# Varying a nanobody against a RelE/ParE family toxin

The target was a type II toxin-antitoxin system RelE/ParE family toxin from the Rhizobium/Agrobacterium group.

Target sequence: MPAKLFWTPKARVDVKSIYIKMREEQPRSSDRYFANIRRKVELLIEHPRLGERHPEVFRTARMLVEAPYVILYEIRPDTDDGPIDTVEIVRVVDGRRDLSALYKT

Starting nanobody, numbered sequentially along its chain: QVQLQESGGGLVQAGGSLRLSCVASGRISGNSLMVWFRQAPGKERKFVAAINSDGTYYAESVKGRFTISRDNAKNTVHLQMNSLKPEDTAVYYCHSLDFRRVAEYWGKGTQVTVSS

Predicted starting complex, target first:
């Protein structure tokens, strides 16, 4: 069974913001970029551990690149092997940012 | 700038084997996710296999028949394809996802044709 996919509200806003910005700056590329994000997310549903752990961002963080952005996500259960029930997309952000700063109090 | 170059494709009869290689020119982080995709004519590009620092991952259709491996000293990823079937006929693409550079790269592809 493939994992269930969830998007946090913040991740939904992230993708919308990228789409709006890209239509303004690179209108011919915007639909292809969104399609690429969707394809990467679908791959994570099938293979949730493709993104490596990045605990420096937050304890359970995993990332997959869609340049220049990264897809920041979690899996549940948070294990190194065995079946995965859920993939939750936490953020989609510019990978040049200090990603650990997103989660400091 | 990294360029990926696939090799090892060709024509083979069903039941046969091929070994694909993907050589990276330029710097690739040792933590890069390396992926093989394939695309049959008129179809979407489909995931085949991947390797990262934690393990290897396979599409269900190739599990048990294909093996991905990596030689970091030579910047090369291999796909050993055994028990080939006509359904495996496609252009095979190497893909690299580099977290540290926030970069991704595609090779130009290599044709694999499996005759019945």
């Amino acid at each position: 069974m493939p994992a269930k996919l969830f998007w946090t509200p913040k991740a939904r806003v992230d993708v919308k913001s990228i789409y709006i910005k890209m239509r303004e700056e690179q209108p011919r590329s915007s639909d292809r970029y969104f399609a690429n994000i969707r394809r990467k997310v679908e791959l994570l549903i099938e293979h949730p551990r493709l993104g490596e752990r990045h605990p420096e961002v937050f304890r359970t963080a995993r990332m997959l690149v869609e340049a220049p952005y990264v897809i920041l996500y979690e899996i549940r259960p948070d294990t190194d092997d065995g079946p995965i029930d859920t993939v939750e997309i936490v953020r989609v952000v510019d990978g040049r940012r200090d990603l650990s700063a997103l989660y400091k109090t | 700038q990294v360029q990926l170059q696939e090799s090892g494709g060709g024509l083979v009869q069903a039941g046969g084997s091929l070994r694909l290689s993907c050589v990276a020119s330029g710097r690739i982080s040792g933590n890069s996710l390396m992926v093989w995709f394939r695309q049959a004519p008129g179809k979407e590009r489909k995931f085949v296999a991947a390797i990262n620092s934690d393990g290897t991952y396979y599409a269900e259709s190739v599990k048990g028949r294909f093996t991905i491996s990596r030689d970091n000293a030579k910047n090369t990823v291999h796909l050993q394809m055994n028990s080939l079937k006509p359904e495996d006929t496609a252009v095979y693409y190497c893909h690299s996802l580099d977290f540290r550079r926030v970069a991704e790269y595609w090779g130009k592809g290599t044709q694999v044709t499996v005759s019945s």

All structures and binding effects described here came from computation rather than measurement.

## 1. Asparagine 52 to glycine

Changing asparagine 52 to glycine in the binder's CDR2 was expected to weaken the complex greatly. Asn52 had hydrogen-bonded to the backbone of target Arg49 and Leu50 and rested against Glu52. Glycine has no side chain to make those bonds, which may explain the loss, although the variant could not be placed reliably on the target. The starting nanobody remained the reference, the best design so far.

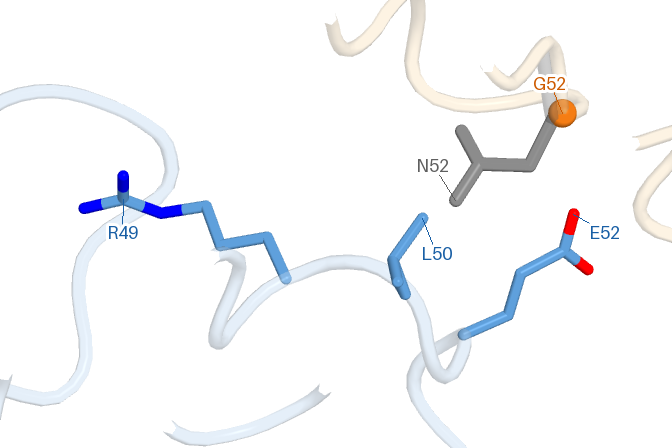
Asparagine 52 (gray) to glycine (orange), with the variant laid onto the earlier pose and target Arg49, Leu50 and Glu52 in blue. Here and below, any dashes link polar atoms that lie close in one sampled model; the discussion ignores those that don't recur across predictions.

## 2. Leucine 97 to glutamate

The predicted effect of leucine 97 to glutamate, in CDR3, was positive. Leu97 had simply packed against target Val65. Glutamate kept that contact and added a hydrogen bond to the Val65 backbone and a salt bridge with target Lys40. A strand can leave backbone groups exposed, and a polar side chain probably made use of one that leucine could not. Glu97 was carried forward.

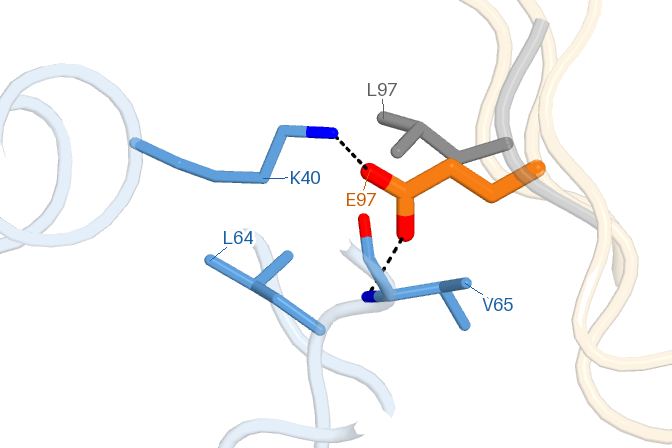
Leucine 97 to glutamate, with target Lys40, Leu64 and Val65.

## 3. Valine 102 to phenylalanine

Valine 102 to phenylalanine, within CDR3, had a neutral influence on modelled binding. Valine had touched target Pro68 and Gly95, whereas the larger ring lay against Val70, Gly95 and Leu99. Binder Glu104 also lost its packing against target Glu66. The gains and losses may have offset each other, and the reference kept Val102.

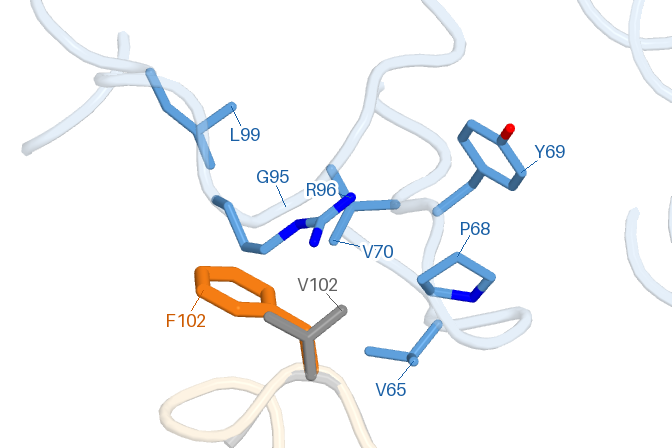
Valine 102 to phenylalanine, with target Pro68, Val70, Gly95 and Leu99.

## 4. Glutamate 104 to tyrosine

Changing glutamate 104 to tyrosine in CDR3 was expected to weaken the complex severely. Glu104 had formed a salt bridge with target Lys40 and a hydrogen bond to the Ala67 backbone, while sitting near the like charge of Glu66. Tyrosine hydrogen-bonded to Glu66 and kept the local packing, but made neither original bond. Those bonds apparently outweighed any repulsion, and Glu104 stayed.

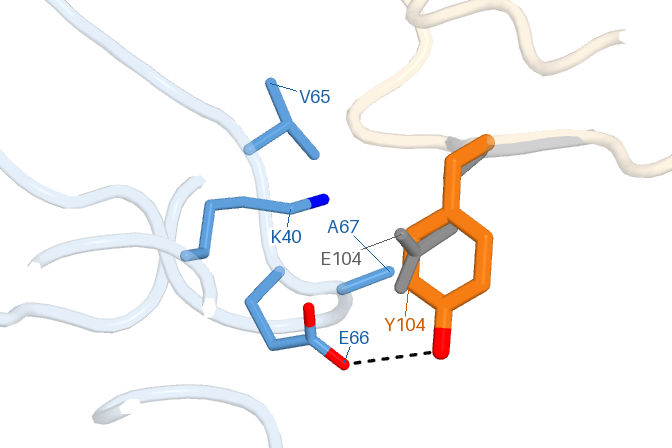
Glutamate 104 to tyrosine, with target Lys40, Glu66 and Ala67.

## 5. Alanine 103 to serine

The computed effect of alanine 103 to serine on binding was neutral. Both residues only grazed target Val65 and Ala67 from this CDR3 position, so the added hydroxyl seemed to find no useful partner. The reference was unchanged.

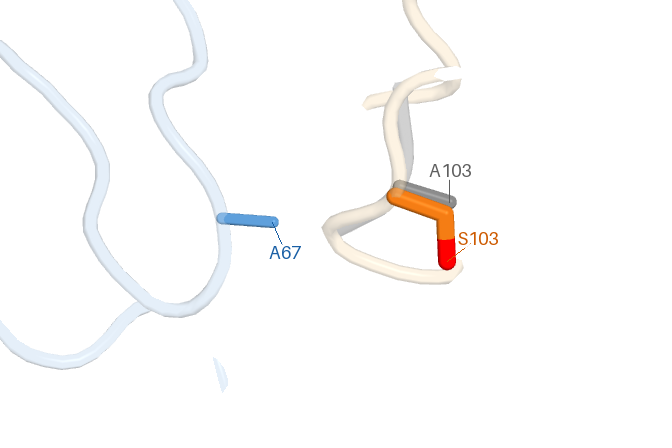
Alanine 103 to serine, with target Ala67.

## 6. Alanine 50 to methionine

Alanine 50 to methionine, within CDR2, strongly disfavored predicted binding. The binder's alanine had made only light contact with target Leu50, and the variant yielded no dependable arrangement of the complex. Methionine may have been too long for the space, since a light contact does not guarantee room to grow. Ala50 was retained.

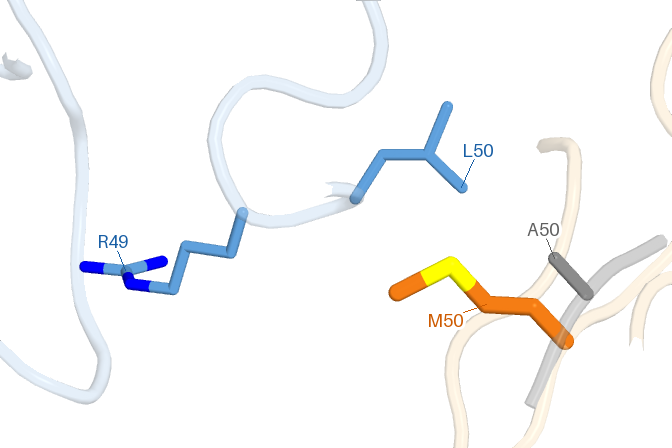
Alanine 50 to methionine, with target Arg49 and Leu50.

## 7. Serine 53 to asparagine

Changing serine 53 to asparagine in CDR2 was expected to leave the complex about as stable as before. Ser53 had hydrogen-bonded to target Glu52 through both backbone and side chain. Asparagine made no lasting contact, but binder Ser32 gained a backbone hydrogen bond to the same glutamate, possibly compensating. The reference kept Ser53.

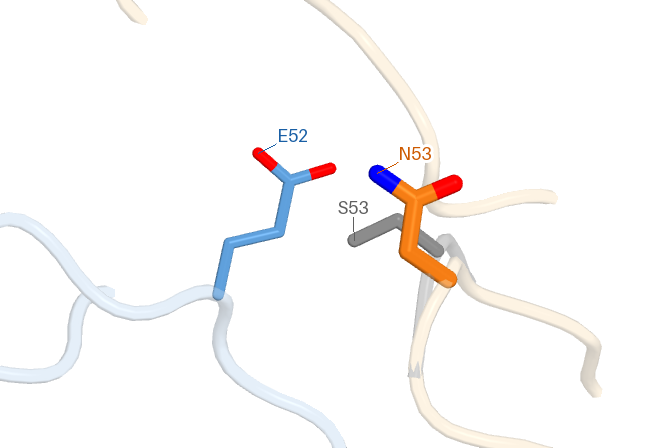
Serine 53 to asparagine, with target Glu52.

## 8. Leucine 33 to valine and tyrosine 58 to isoleucine

The joint effect of leucine 33 to valine and tyrosine 58 to isoleucine on predicted binding was negative. In CDR1, Leu33 had packed against target Leu50, which the shorter valine scarcely reached. In CDR2, Tyr58 had made a backbone hydrogen bond to target His47, which isoleucine merely brushed. Either loss could have been responsible, and neither substitution was kept.

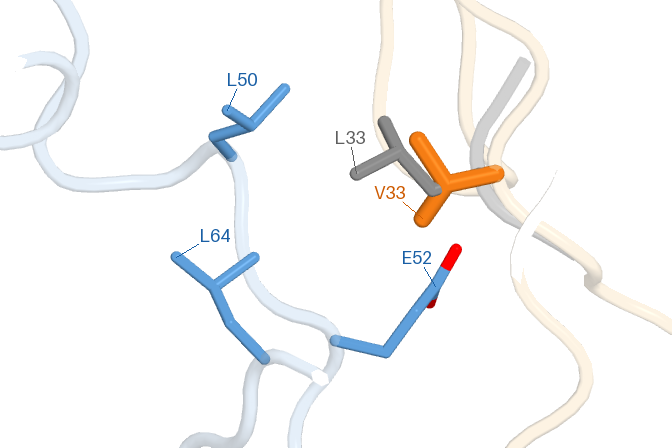
Leucine 33 to valine, with target Leu50, Glu52 and Leu64.

## 9. Phenylalanine 99 to lysine

Phenylalanine 99 to lysine, within CDR3, had little influence on computed binding. The ring had contacted target His54, Met63 and Leu99. Lysine lay against His54, Met63 and Val65, while binder Val102 gained contact with target Val70. The hydrocarbon stretch of lysine probably stood in for the ring without offering more. Phe99 remained in the reference.

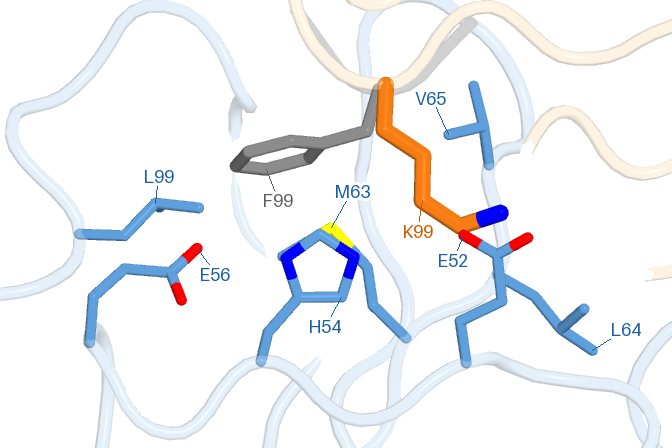
Phenylalanine 99 to lysine, with target His54, Met63, Val65 and Leu99.

## 10. Aspartate 54 to isoleucine

Changing aspartate 54 to isoleucine in CDR2 was expected to leave binding essentially unchanged. A salt bridge with target Arg62 gave way to packing against target Arg49. Surface salt bridges compete with water and often contribute little, so this may have been an even exchange. Asp54 stayed.

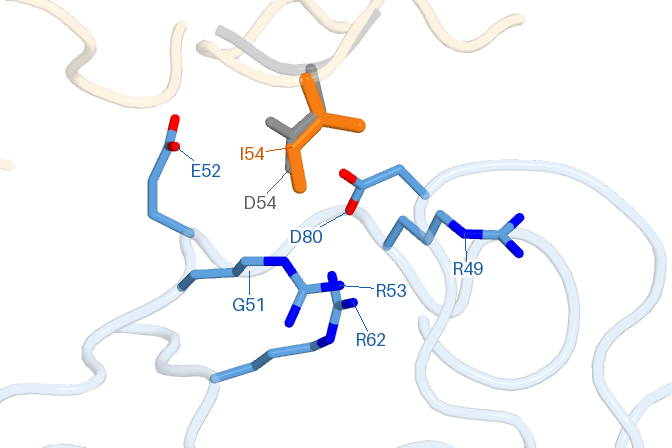
Aspartate 54 to isoleucine, with target Arg49 and Arg62.

## 11. Glutamate 97 to glutamine

The effect of glutamate 97 to glutamine on modelled binding was positive. Glutamine gave up the salt bridge with target Lys40 but preserved both the packing against Val65 and the hydrogen bond to its backbone. This suggested that the earlier gain over leucine owed more to the hydrogen bond than to the charge. A neutral amide costs less to withdraw from water than a carboxylate, which may explain its advantage. Gln97 entered the reference.

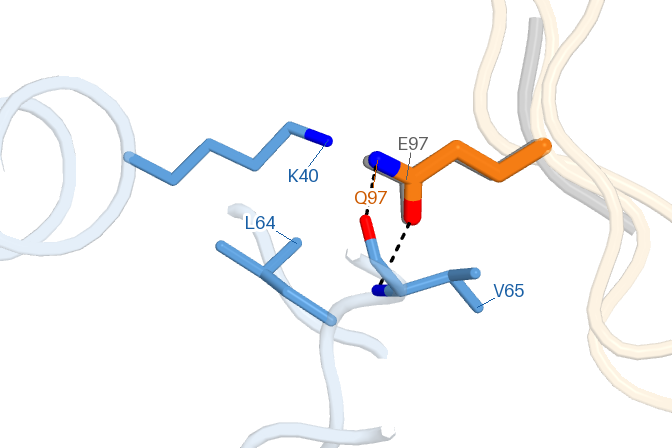
Glutamate 97 to glutamine, with target Lys40, Leu64 and Val65.

## 12. Arginine 101 to alanine and valine 102 to phenylalanine

Arginine 101 to alanine and valine 102 to phenylalanine, both within CDR3, together had a neutral influence on predicted binding. Neither residue at position 101 engaged the target consistently. Phe102 lost valine's contact with target Pro68, kept Gly95, and added Val70, Arg96 and Leu99. Binder Tyr58 gained a backbone hydrogen bond to target His47, and binder Phe99 reached target Val65. The contacts did not explain why these additions brought no benefit. Neither substitution was carried forward.

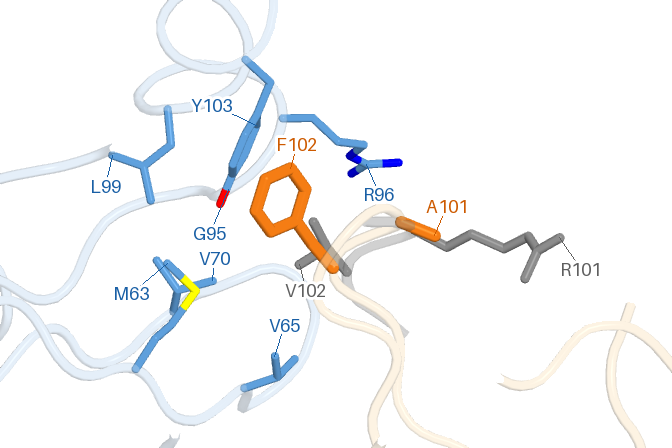
Arginine 101 to alanine and valine 102 to phenylalanine, with target Val70, Gly95, Arg96 and Leu99.

## 13. Phenylalanine 99 to histidine and valine 102 to phenylalanine

Changing phenylalanine 99 to histidine along with valine 102 to phenylalanine was expected to strengthen the complex. His99 kept the packing against target His54 and Met63 and added a hydrogen bond to His54. Phe102 spread across target Met63, Val70, Gly95 and Leu99, a largely nonpolar patch suited to an aromatic ring. Binder Tyr58 gained its backbone hydrogen bond to target His47, and binder Glu104 shifted its packing from target Val65 to Ala67.

Variants with Phe102 had twice been neutral, which pointed to histidine or to the pairing, but the histidine substitution was never tried alone. Both joined the reference.

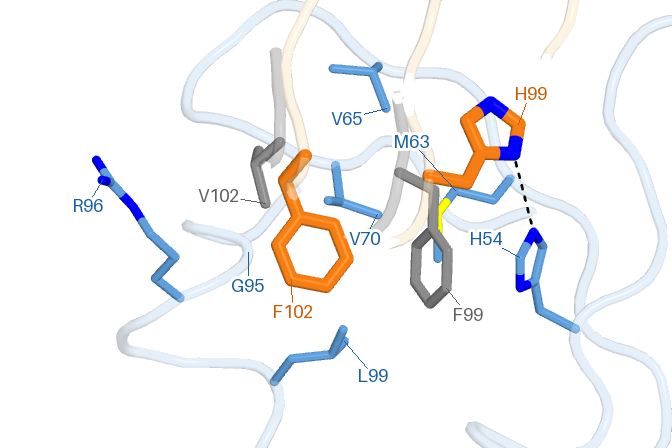
Phenylalanine 99 to histidine and valine 102 to phenylalanine, with target His54, Met63, Val70, Gly95 and Leu99.

## 14. Glutamine 97 to proline

The computed effect of glutamine 97 to proline on binding was strongly negative. Proline still touched target Val65 but made no hydrogen bond to its backbone. Binder His99 traded its bond to target His54 for one to the Met63 backbone and new packing against Leu64 and Val65, while binder Tyr58 lost its bond to target His47. Besides removing a polar group, the rigid proline may have reshaped CDR3. Gln97 was retained.

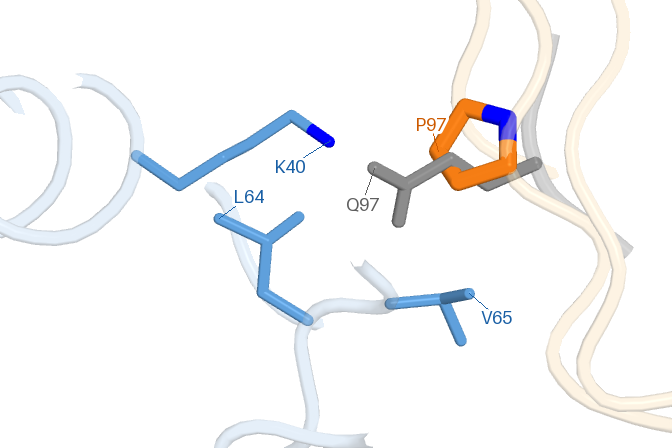
Glutamine 97 to proline, with target Lys40, Leu64 and Val65.

## 15. Phenylalanine 102 to leucine and glutamate 104 to serine

Phenylalanine 102 to leucine and glutamate 104 to serine, within CDR3, together heavily disfavored modelled binding. Of the ring's target partners, leucine retained only Gly95. Serine kept the hydrogen bond to the target's Ala67 backbone but lost the Lys40 salt bridge. Binder His95 picked up a hydrogen bond to that lysine, and binder His99 exchanged target Met63 for Glu52. Thinner packing and the missing charge could both have contributed. The reference stood.

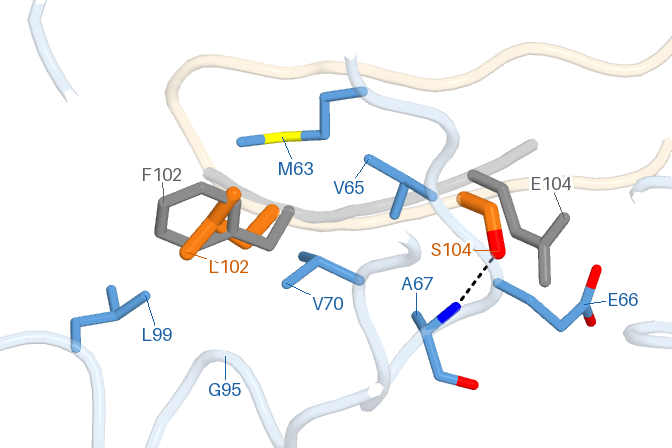
Phenylalanine 102 to leucine and glutamate 104 to serine, with target Met63, Ala67, Val70, Gly95 and Leu99.

## 16. Tyrosine 57 to asparagine

Changing tyrosine 57 to asparagine in CDR2 was expected to leave the strength of the complex about the same. Tyr57 had lain against target His47, Arg49 and Leu50 and hydrogen-bonded to the Arg49 backbone, whereas asparagine touched only His47. Binder Asn52 also lost contact with target Glu52, and binder Tyr58 its bond to target His47, while binder His99 gained target Val65. The contacts left this tolerance unexplained, and Tyr57 stayed.

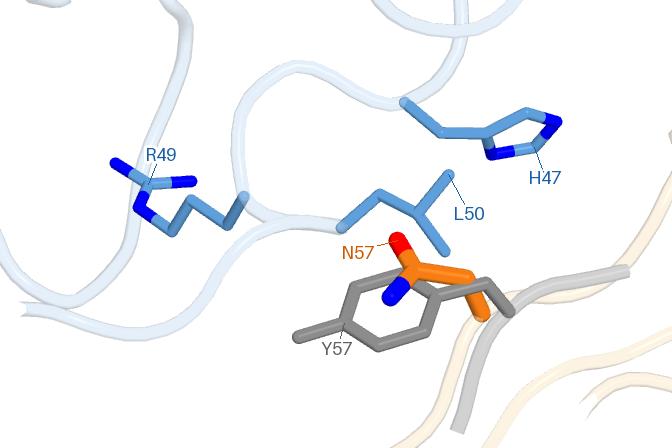
Tyrosine 57 to asparagine, with target His47, Arg49 and Leu50.

## 17. Phenylalanine 102 to serine and alanine 103 to proline

The combined effect of phenylalanine 102 to serine and alanine 103 to proline on predicted binding was sharply negative. Serine contacted target Val65 and Gly95 but no longer reached Met63, Val70 or Leu99. Pro103 had no persistent contact, and binder His99 lost its hydrogen bond to target His54. Lost nonpolar packing, a constrained loop, or both could have caused the decline. Neither substitution was adopted.

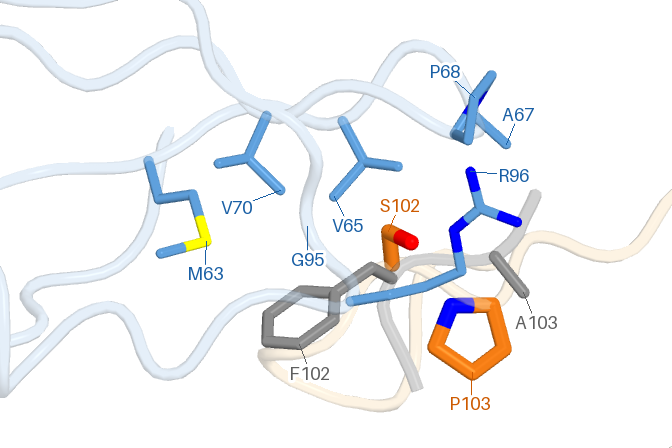
Phenylalanine 102 to serine and alanine 103 to proline, with target Met63, Val65, Ala67, Val70 and Gly95.

## 18. Histidine 99 to methionine

Histidine 99 to methionine, within CDR3, disfavored computed binding. Methionine packed against target His54, Met63 and Val65 but lacked the hydrogen bond to His54, and binder Phe102 lost contact with target Met63. Histidine therefore seemed to offer more than bulk, perhaps supplying a polar bond while also helping to seat the nearby ring. The reference kept His99.

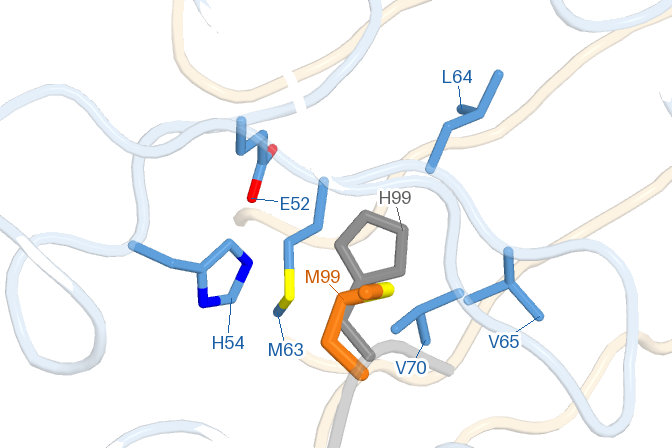
Histidine 99 to methionine, with target His54, Met63 and Val65.

## 19. Glutamate 104 to methionine

Changing glutamate 104 to methionine was expected to weaken the complex. Methionine rested against target Glu66, forfeiting the Lys40 salt bridge and the Ala67 backbone bond. Binder His95 gained a hydrogen bond to target Lys40, but binder His99 lost its bond to target His54 and its packing against Met63. Every variant lacking Glu104 had lost the salt bridge and fared worse, suggesting that the charge mattered here. Glu104 was retained.

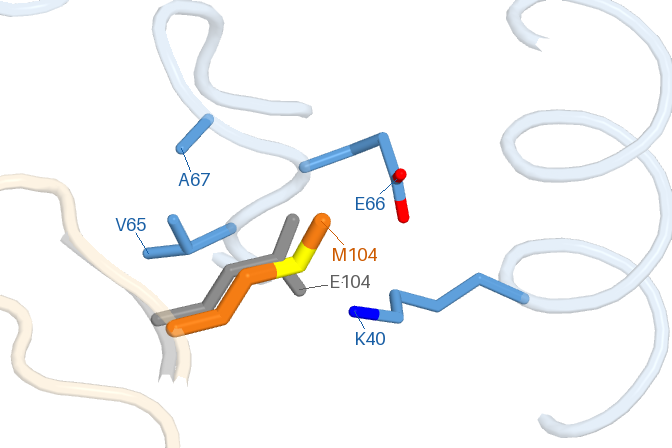
Glutamate 104 to methionine, with target Lys40, Glu66 and Ala67.

## The resulting design and what the target favors

The best design was variant 13, whose predicted binding was far better than that of the starting nanobody. It differed by leucine 97 to glutamine, phenylalanine 99 to histidine and valine 102 to phenylalanine, all in CDR3, and its interface was modelled with confidence.

Final sequence: QVQLQESGGGLVQAGGSLRLSCVASGRISGNSLMVWFRQAPGKERKFVAAINSDGTYYAESVKGRFTISRDNAKNTVHLQMNSLKPEDTAVYYCHSQDHRRFAEYWGKGTQVTVSS

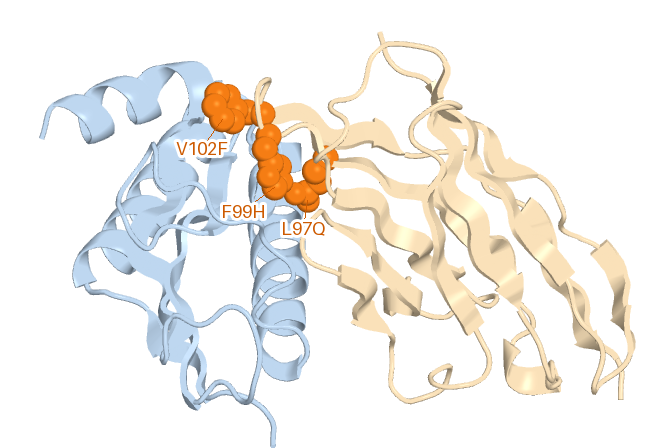
The whole final complex, with the target pale blue, the binder pale orange and the side chains that differ from the start as orange spheres.

In CDR3, the predictions favored side chains that combined packing with a well-placed polar bond. Binder position 97 did best with a neutral amide reaching the backbone of target Val65, and position 104 with glutamate linking target Lys40 and the Ala67 backbone. Histidine at 99, bonded to target His54, was favored together with phenylalanine at 102 over target Met63, Val70, Gly95 and Leu99, although that ring alone brought no gain.

Elsewhere, the predictions favored keeping binder Asn52 against the backbone of target Arg49 and Leu50, a small residue at binder position 50, and Leu33 and Tyr58, which were tested only together. Framework Phe37 and Phe47 both contacted target Leu43 in the final model but were never varied. Binder positions 53, 54, 57 and 103 tolerated the single substitutions tried.

The changes to avoid, according to the predictions, were glycine at 52, a long side chain such as methionine at 50, proline at 97, methionine in place of His99 and an uncharged residue at 104. Shrinking Phe102 and placing proline at 103 were also suspect, though each was seen only alongside another substitution.